# Changing an antibody against aspartate 1-decarboxylase

The starting design is an antibody Fv that sits against the C-terminal stretch of aspartate 1-decarboxylase. All structures and binding effects here come from computation, not laboratory measurement.

Target: MLMNMLRSLLKSKIHRATVTGGDVNYIGSITIDKKLMDLVDLWSGEEVLVVDNTNGERLVTYAIEGEENSGVIFMNGAAAHKIKKGDSITIIAFAQSETRIKSKVILVGKDNKFVNFLGE

Starting design: VH: EVQLVQSGAEVKKPGESLKISCQAFGYDITENPVEWIRQMPGQGLEWIGLILAGKSYTNYNENFKGQATLSADKSSSTAYLQWSSLKASDTAMYFCARMRNPWDDSSGFAYWGQGTMVTVSS VL: DVVMTQTPLSLPVTPGEPASISCTSGQSLLDDEGNNYLHWYLQKPGQSPKLLIYKASNRFSGVPDRFSGSGSGTDFTLKISRVEAEDVGVYFCSQALESPITFGQGTKLEIK

Computed backbone of the complex, before any changes:
Amino acid sequence: MLMNMLRSLLKSKIHRATVTGGDVNYIGSITIDKKLMDLVDLWSGEEVLVVDNTNGERLVTYAIEGEENSGVIFMNGAAAHKIKKGDSITIIAFAQSETRIKSKVILVGKDNKFVNFLGE
Amino acid sequence: EVQLVQSGAEVKKPGESLKISCQAFGYDITENPVEWIRQMPGQGLEWIGLILAGKSYTNYNENFKGQATLSADKSSSTAYLQWSSLKASDTAMYFCARMRNPWDDSSGFAYWGQGTMVTVSS
Amino acid sequence: DVVMTQTPLSLPVTPGEPASISCTSGQSLLDDEGNNYLHWYLQKPGQSPKLLIYKASNRFSGVPDRFSGSGSGTDFTLKISRVEAEDVGVYFCSQALESPITFGQGTKLEIK
């Protein structure tokens, strides 16, 4: 069988979101407003890289759905030690693919409301 | 090629409602927001709001919330702006627009409809 | 809302001369990845606005190289190195970092 190269390609990105809270006592994850997840084709349970634009921390966790249209971005578990309420973050997911894919990248503004799609 | 074609000019009386259309060609309105902008005579541009039909998402400028309603018909690739209870101060050119290619630097309005002039007078 | 302020509001220019338009934002439009969410448009008489410059300094497809944009953060400039008769119209700056998207008041460029 021919062996094809799989690449890890950008699939989903939520740019410049604001962390709305956190609790170190919860099971590790990031809770994300379901509407934002839908806008970037991000599923519950998907692995995400979270980059903190405020303090330079970065970590890997998985996404879980928050209340739709709430603007919630909530750090659960150990991630809440590094990423704090009010921090500006970027949430990134990748896909494995043999061919180029069309990523979904959004800019969010005040209250984590959708502003526009971005090109990457 | 991407093209936005708007419905024709309208003359209205105060208190009447408005529904103008924006038909999209050459792109999928379910994957790209249609945005609405107005320009009062001799004045600048005001963003009204956006609709992303494929995700049932709308976002409105607070100044027009309760007056403007955005909708879309996916089968005809057409977005609509409805305006309730028009006032003389709503006399303006109404544009639909789309940001640049959604996978290539999409933050500027690269595509504009030709505009729909709406005149509200008694 | 993010206030966008343009100067001048009226710009008479002799053909062949340079022109410059300033745009100031009420807040920084620069993100942490180095993008400035500032765009420039030209609205020629009787036409819809057309995109000239996106993200402060990038010329949109088909825009002549006599148009250039510069600036970062809160202060931005559009320059026309050599004004031609076809450049007549109203120039707008716009920010797209925050909702609602907002526009400057416009600069009317005309031939004197």

H: and L: mark the binder's heavy and light chains, each numbered sequentially; target residues have no prefix. The heavy chain covers F114 and F117 and reaches the helix bearing K35, D38 and L39. The light chain packs against L107 and L118 and sets acidic side chains beside K13, H15 and R16. Each variant is built on the best design so far, the baseline.

## H:Y57->I + H:N59->R + H:S106->T

Problem: I'm curious: do these changes leave the target bound more firmly?

Solution: No, far less firmly, the prediction says. H:Y57, in CDR-H2, lies against K35 and F114 and hydrogen-bonds to the F114 backbone. H:N59 only grazes F114, and H:S106 has no steady partner. The variant has no reliable pose. Losing tyrosine's ring and hydroxyl may matter, but no change is tested alone.

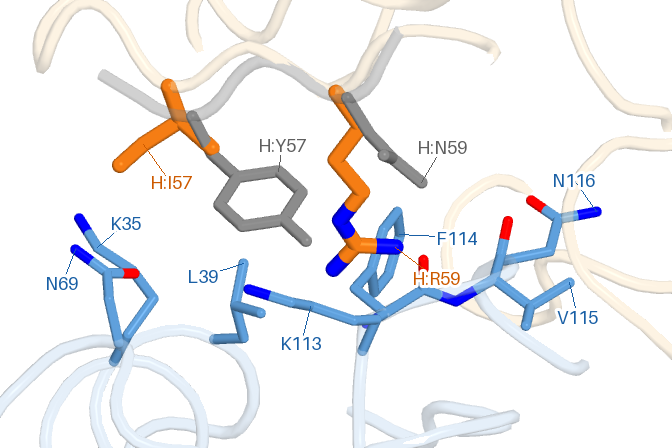
H:Y57->I + H:N59->R overlaid on the earlier pose near K35, K113 and F114, with old side chains gray, new ones orange and target residues blue. Only one of the repeated predictions is pictured each time, with dashes for its possible hydrogen bonds; the text goes by what most predictions agree on, which may be fewer bonds.

## H:E31->Y + L:L30->D

Problem: Could you tell me whether this pair improves affinity?

Solution: No, predicted affinity drops sharply. Both positions are peripheral: H:E31 brushes K104 and F117, and L:L30 brushes R16. Such light contacts do not explain why the variant cannot be placed with confidence.

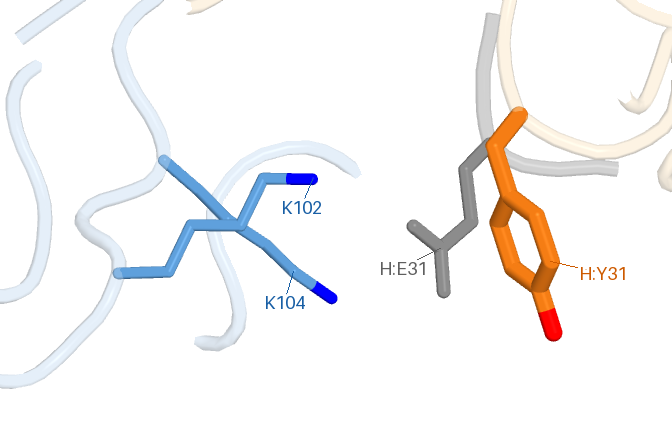
H:E31->Y with K102 and K104.

## H:K55->H

Problem: Does this change bring stronger binding than the baseline's?

Solution: Yes, stronger binding is predicted, and this becomes the baseline. Lysine at this CDR-H2 position touches D38 and L39 and hydrogen-bonds to the D38 backbone. Histidine lets go of D38 but keeps the L39 packing and a bond from its own backbone to K35. A compact ring may suit this helix, though the contacts alone do not explain the gain.

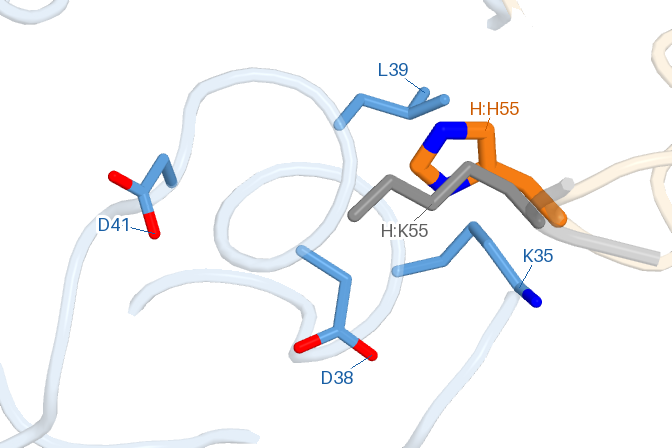
H:K55->H with K35, D38, L39 and D41.

## H:P102->G + H:S107->D

Problem: Does this pair help, hurt or make no difference?

Solution: It is predicted to be about neutral, so the baseline stays. In CDR-H3, glycine gives up proline's packing against F117 and its backbone bond with G119. Aspartate, like the serine before it, skims N116, and also grazes F117 and L118. The proline's contacts seem dispensable in this combination.

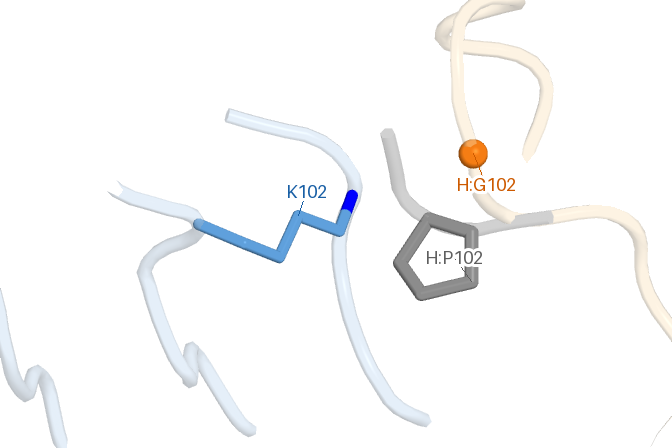
H:P102->G near K102, with the old binder overlaid on the new pose.

## H:S56->G + L:D31->F

Problem: What affinity change is expected from this variant?

Solution: A decrease is expected. Glycine loses serine's faint touch on K35. In CDR-L1, phenylalanine packs against H15, R16 and L107 but forfeits aspartate's hydrogen bond to H15. Nearby, L:D32 loses N53 and L:E33 loses its salt bridge with K13. Despite new contacts elsewhere, this basic patch may prefer polar partners to a greasy ring.

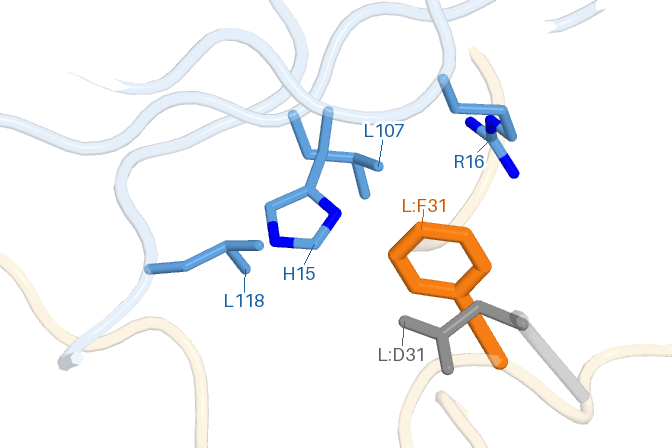
L:D31->F with H15, R16, L107 and L118.

## H:M99->R + L:E98->D

Problem: Do these changes leave the target bound more firmly?

Solution: Yes, more firmly in the model, and both are carried forward. Arginine in CDR-H3 rests against N116, as methionine does. In CDR-L3, aspartate keeps glutamate's contact with G109 and its bond to the K110 backbone, and adds packing against K110. The shorter acid may fit more snugly, but either change could be responsible.

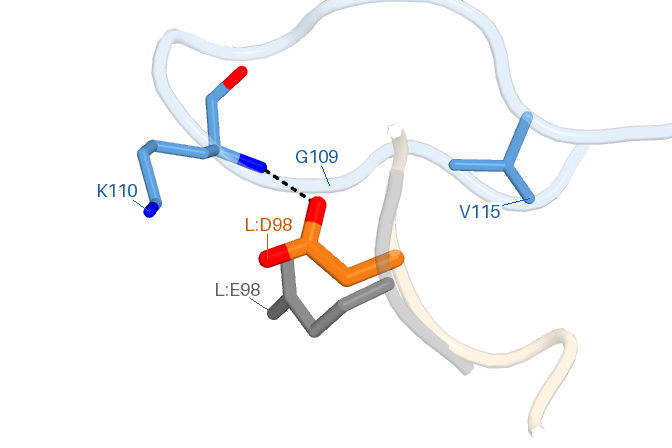
L:E98->D with G109, K110 and V115.

## H:D105->T

Problem: Would you tell me whether this change improves affinity?

Solution: No, computed affinity drops. The CDR-H3 aspartate has no steady partner, whereas threonine hydrogen-bonds to N116 and the F117 backbone and packs against F117. Other hydrogen bonds appear too, but H:P102 loses F117 and G119, and H:R99 trades its N116 packing for a bond. The loop seems to rearrange at a cost the new bonds do not repay.

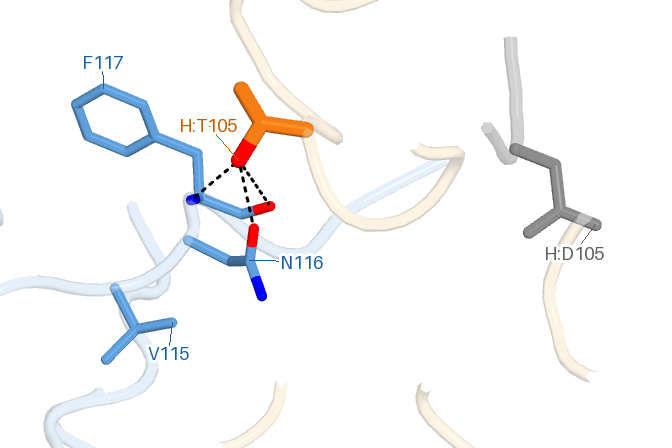
H:D105->T with V115, N116 and F117, the old binder overlaid on the new pose.

## H:D105->T + H:S107->D + L:D98->E

Problem: Does this combination bring stronger binding?

Solution: No, predicted binding weakens greatly. Threonine again engages N116 and F117 while H:P102 lets go, and H:D107 loses serine's slight touch on N116. L:E98 keeps the bond to K110 but no longer packs against G109 or K110. That fits a preference for aspartate there, without proving it.

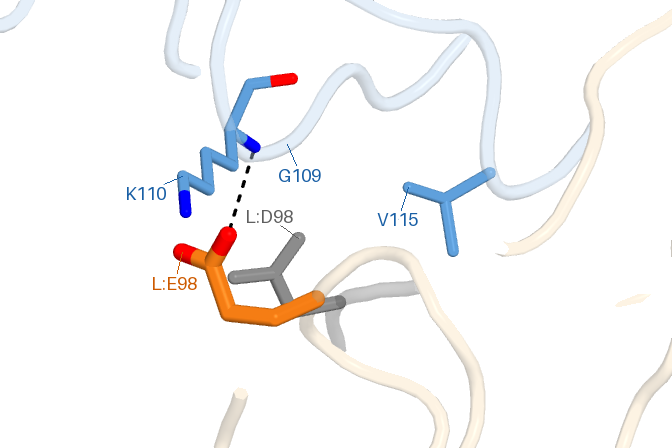
L:D98->E with G109, K110 and V115.

## H:D105->T + H:S107->D + L:A96->Q

Problem: How does this trio rate: helpful, harmful or neutral?

Solution: Helpful, by prediction, and all three changes join the baseline. Alanine in CDR-L3 only grazes L107 and V115; glutamine packs against N116 and hydrogen-bonds to it through both side chain and backbone. H:T105 holds F117, H:D107 has no steady partner, and H:P102 again lets go.

Glutamine's amide is a natural partner for asparagine and may make the rearranged loop worthwhile. It is never tested alone, however, and this variant also differs from the previous one in keeping L:D98.

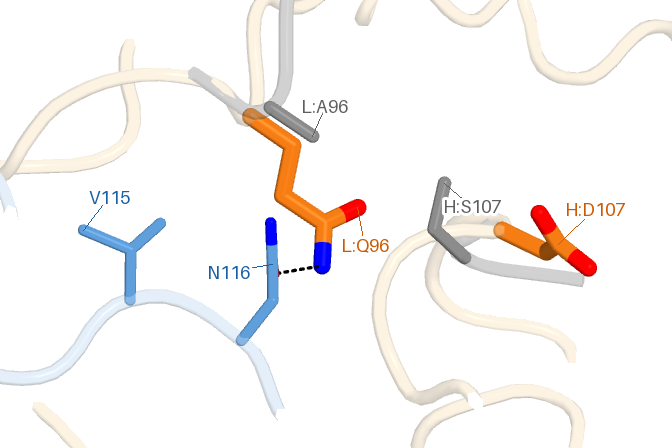
L:A96->Q + H:S107->D with V115 and N116.

## H:S56->Y + H:T105->S

Problem: What is this pair expected to do to affinity?

Solution: A large decrease is expected, with no trustworthy pose. In the baseline, the H:S56 backbone bonds to K35, and H:T105 both bonds to and packs against F117. Tyrosine may crowd the helix, or serine may miss threonine's methyl group.

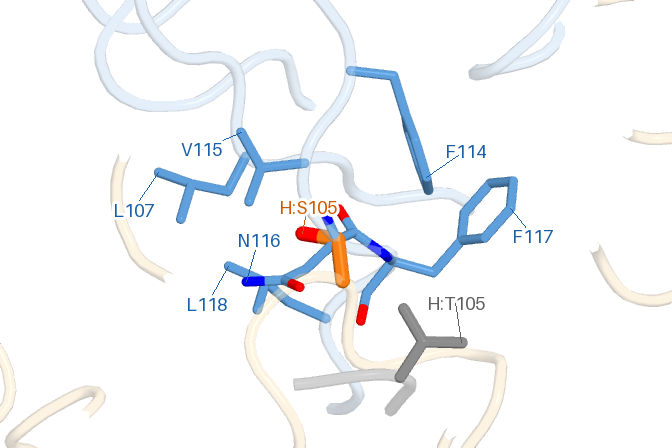
H:T105->S overlaid on the earlier pose, with N116, F117 and L118.

## H:N59->W + L:E33->D

Problem: I wonder, do these changes leave the target held more firmly?

Solution: No, the modelled hold is much weaker, and the pose is uncertain. H:N59 lies against K113 and bonds to the F114 backbone, while L:E33 forms a salt bridge with K13. Tryptophan could be too large for the first role, or aspartate too short for the second.

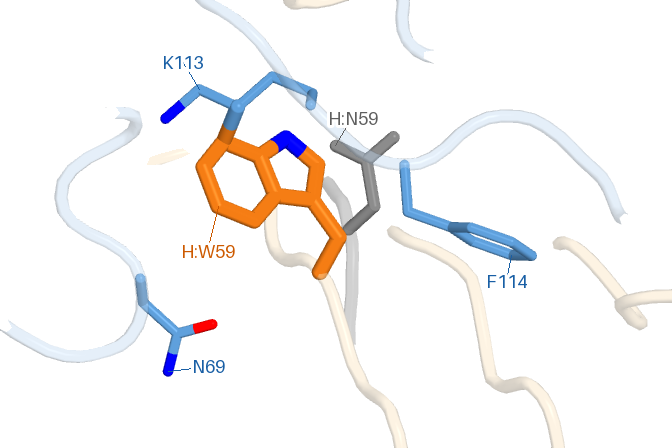
H:N59->W with N69, K113 and F114.

## H:H55->M + H:T105->L + L:Q96->K

Problem: Can you tell me whether this trio improves affinity?

Solution: No, predicted affinity falls steeply, and no convincing pose emerges. The replaced residues hold K35 and L39, F117, and N116, respectively. Leucine lacks threonine's hydroxyl, and lysine cannot accept a hydrogen bond as glutamine's amide can, but the blame cannot be divided.

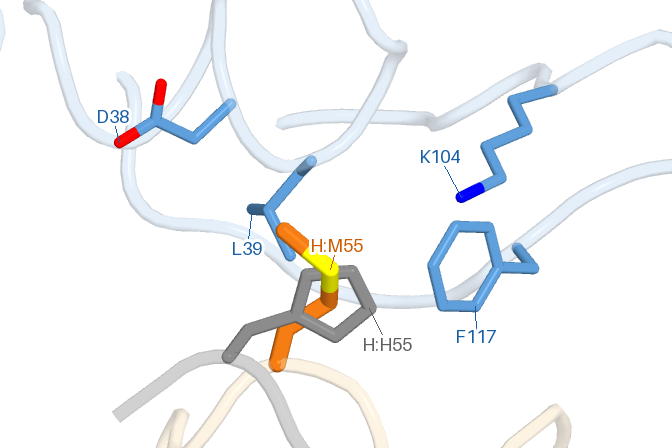
H:H55->M with D38, L39, K104 and F117.

## H:L52->M + H:H55->I + H:Y57->W

Problem: Do these CDR-H2 changes bring stronger binding?

Solution: No, computed binding is far weaker, and the placement is unreliable. All three original residues touch L39; H:L52 also contacts F114 and F117, and H:Y57 bonds to the F114 backbone. The replacements are hydrophobic, which suggests that shape or tyrosine's hydroxyl matters as well as greasiness.

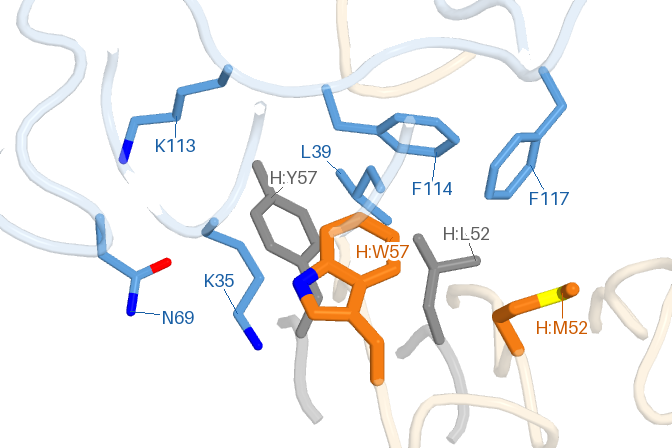
H:Y57->W + H:L52->M with K35, L39, F114 and F117.

## H:T105->F

Problem: Does this change help, hurt or do neither?

Solution: It is predicted to hurt badly, leaving no dependable pose. Threonine fits against F117 and bonds to its backbone. Phenylalanine removes the hydroxyl and adds a large ring, probably too much bulk so near the target's strand.

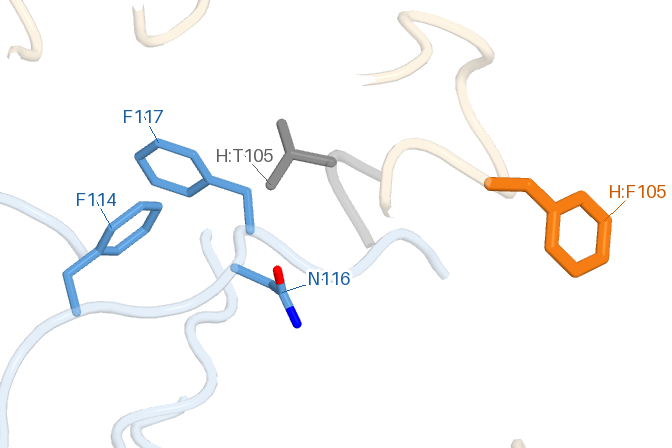
H:T105->F overlaid on the earlier pose, with F114, N116 and F117.

## L:Y37->D

Problem: What is the expected affinity change here?

Solution: A large decrease is predicted, and the binder finds no clear position. This CDR-L1 tyrosine covers L107 and L118. Aspartate likely fails because it puts a short, charged group against two hydrophobic side chains.

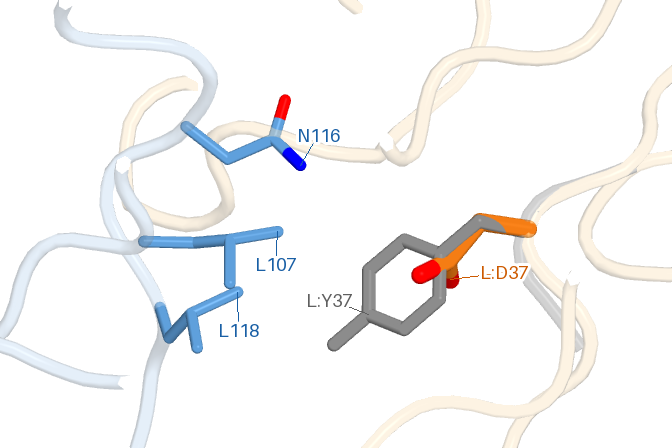
L:Y37->D overlaid on the earlier pose, with L107, N116 and L118.

## The resulting design

The best design carries H:K55->H + H:M99->R + H:D105->T + H:S107->D + L:A96->Q + L:E98->D. It is predicted to bind far better than the start, with a confidently modelled interface.

Final design: VH: EVQLVQSGAEVKKPGESLKISCQAFGYDITENPVEWIRQMPGQGLEWIGLILAGHSYTNYNENFKGQATLSADKSSSTAYLQWSSLKASDTAMYFCARRRNPWDTSDGFAYWGQGTMVTVSS VL: DVVMTQTPLSLPVTPGEPASISCTSGQSLLDDEGNNYLHWYLQKPGQSPKLLIYKASNRFSGVPDRFSGSGSGTDFTLKISRVEAEDVGVYFCSQQLDSPITFGQGTKLEIK

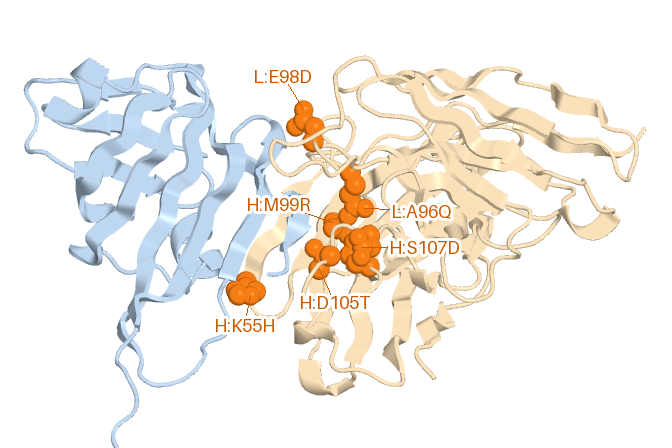
The whole final complex, target pale blue and binder pale orange, with side chains that differ from the start as orange spheres.

## What this target wants

The predictions favor hydrophobic cover on two patches: H:P33, H:L50, H:L52, H:H55 and H:Y57 across L39, F114 and F117, and L:Y37 over L107 and L118. Along F114 to G119 they favor hydrogen-bonding partners: H:Y57 and H:N59 at the F114 backbone, H:R99 and L:Q96 at N116, and a small threonine at H:105 beside F117. That threonine pays off only in combination. Acids suit the edges, with L:D32 at H15, L:E33 at K13, H:E62 at K113 and L:D98 at the K110 backbone.

The predictions disfavor a bulky ring at H:105, an acid at L:37 and, less certainly, hydrophobic replacements for the CDR-L1 acids or extensive reshaping of CDR-H2. Extra contacts alone do not ensure better predicted binding when neighboring ones are lost.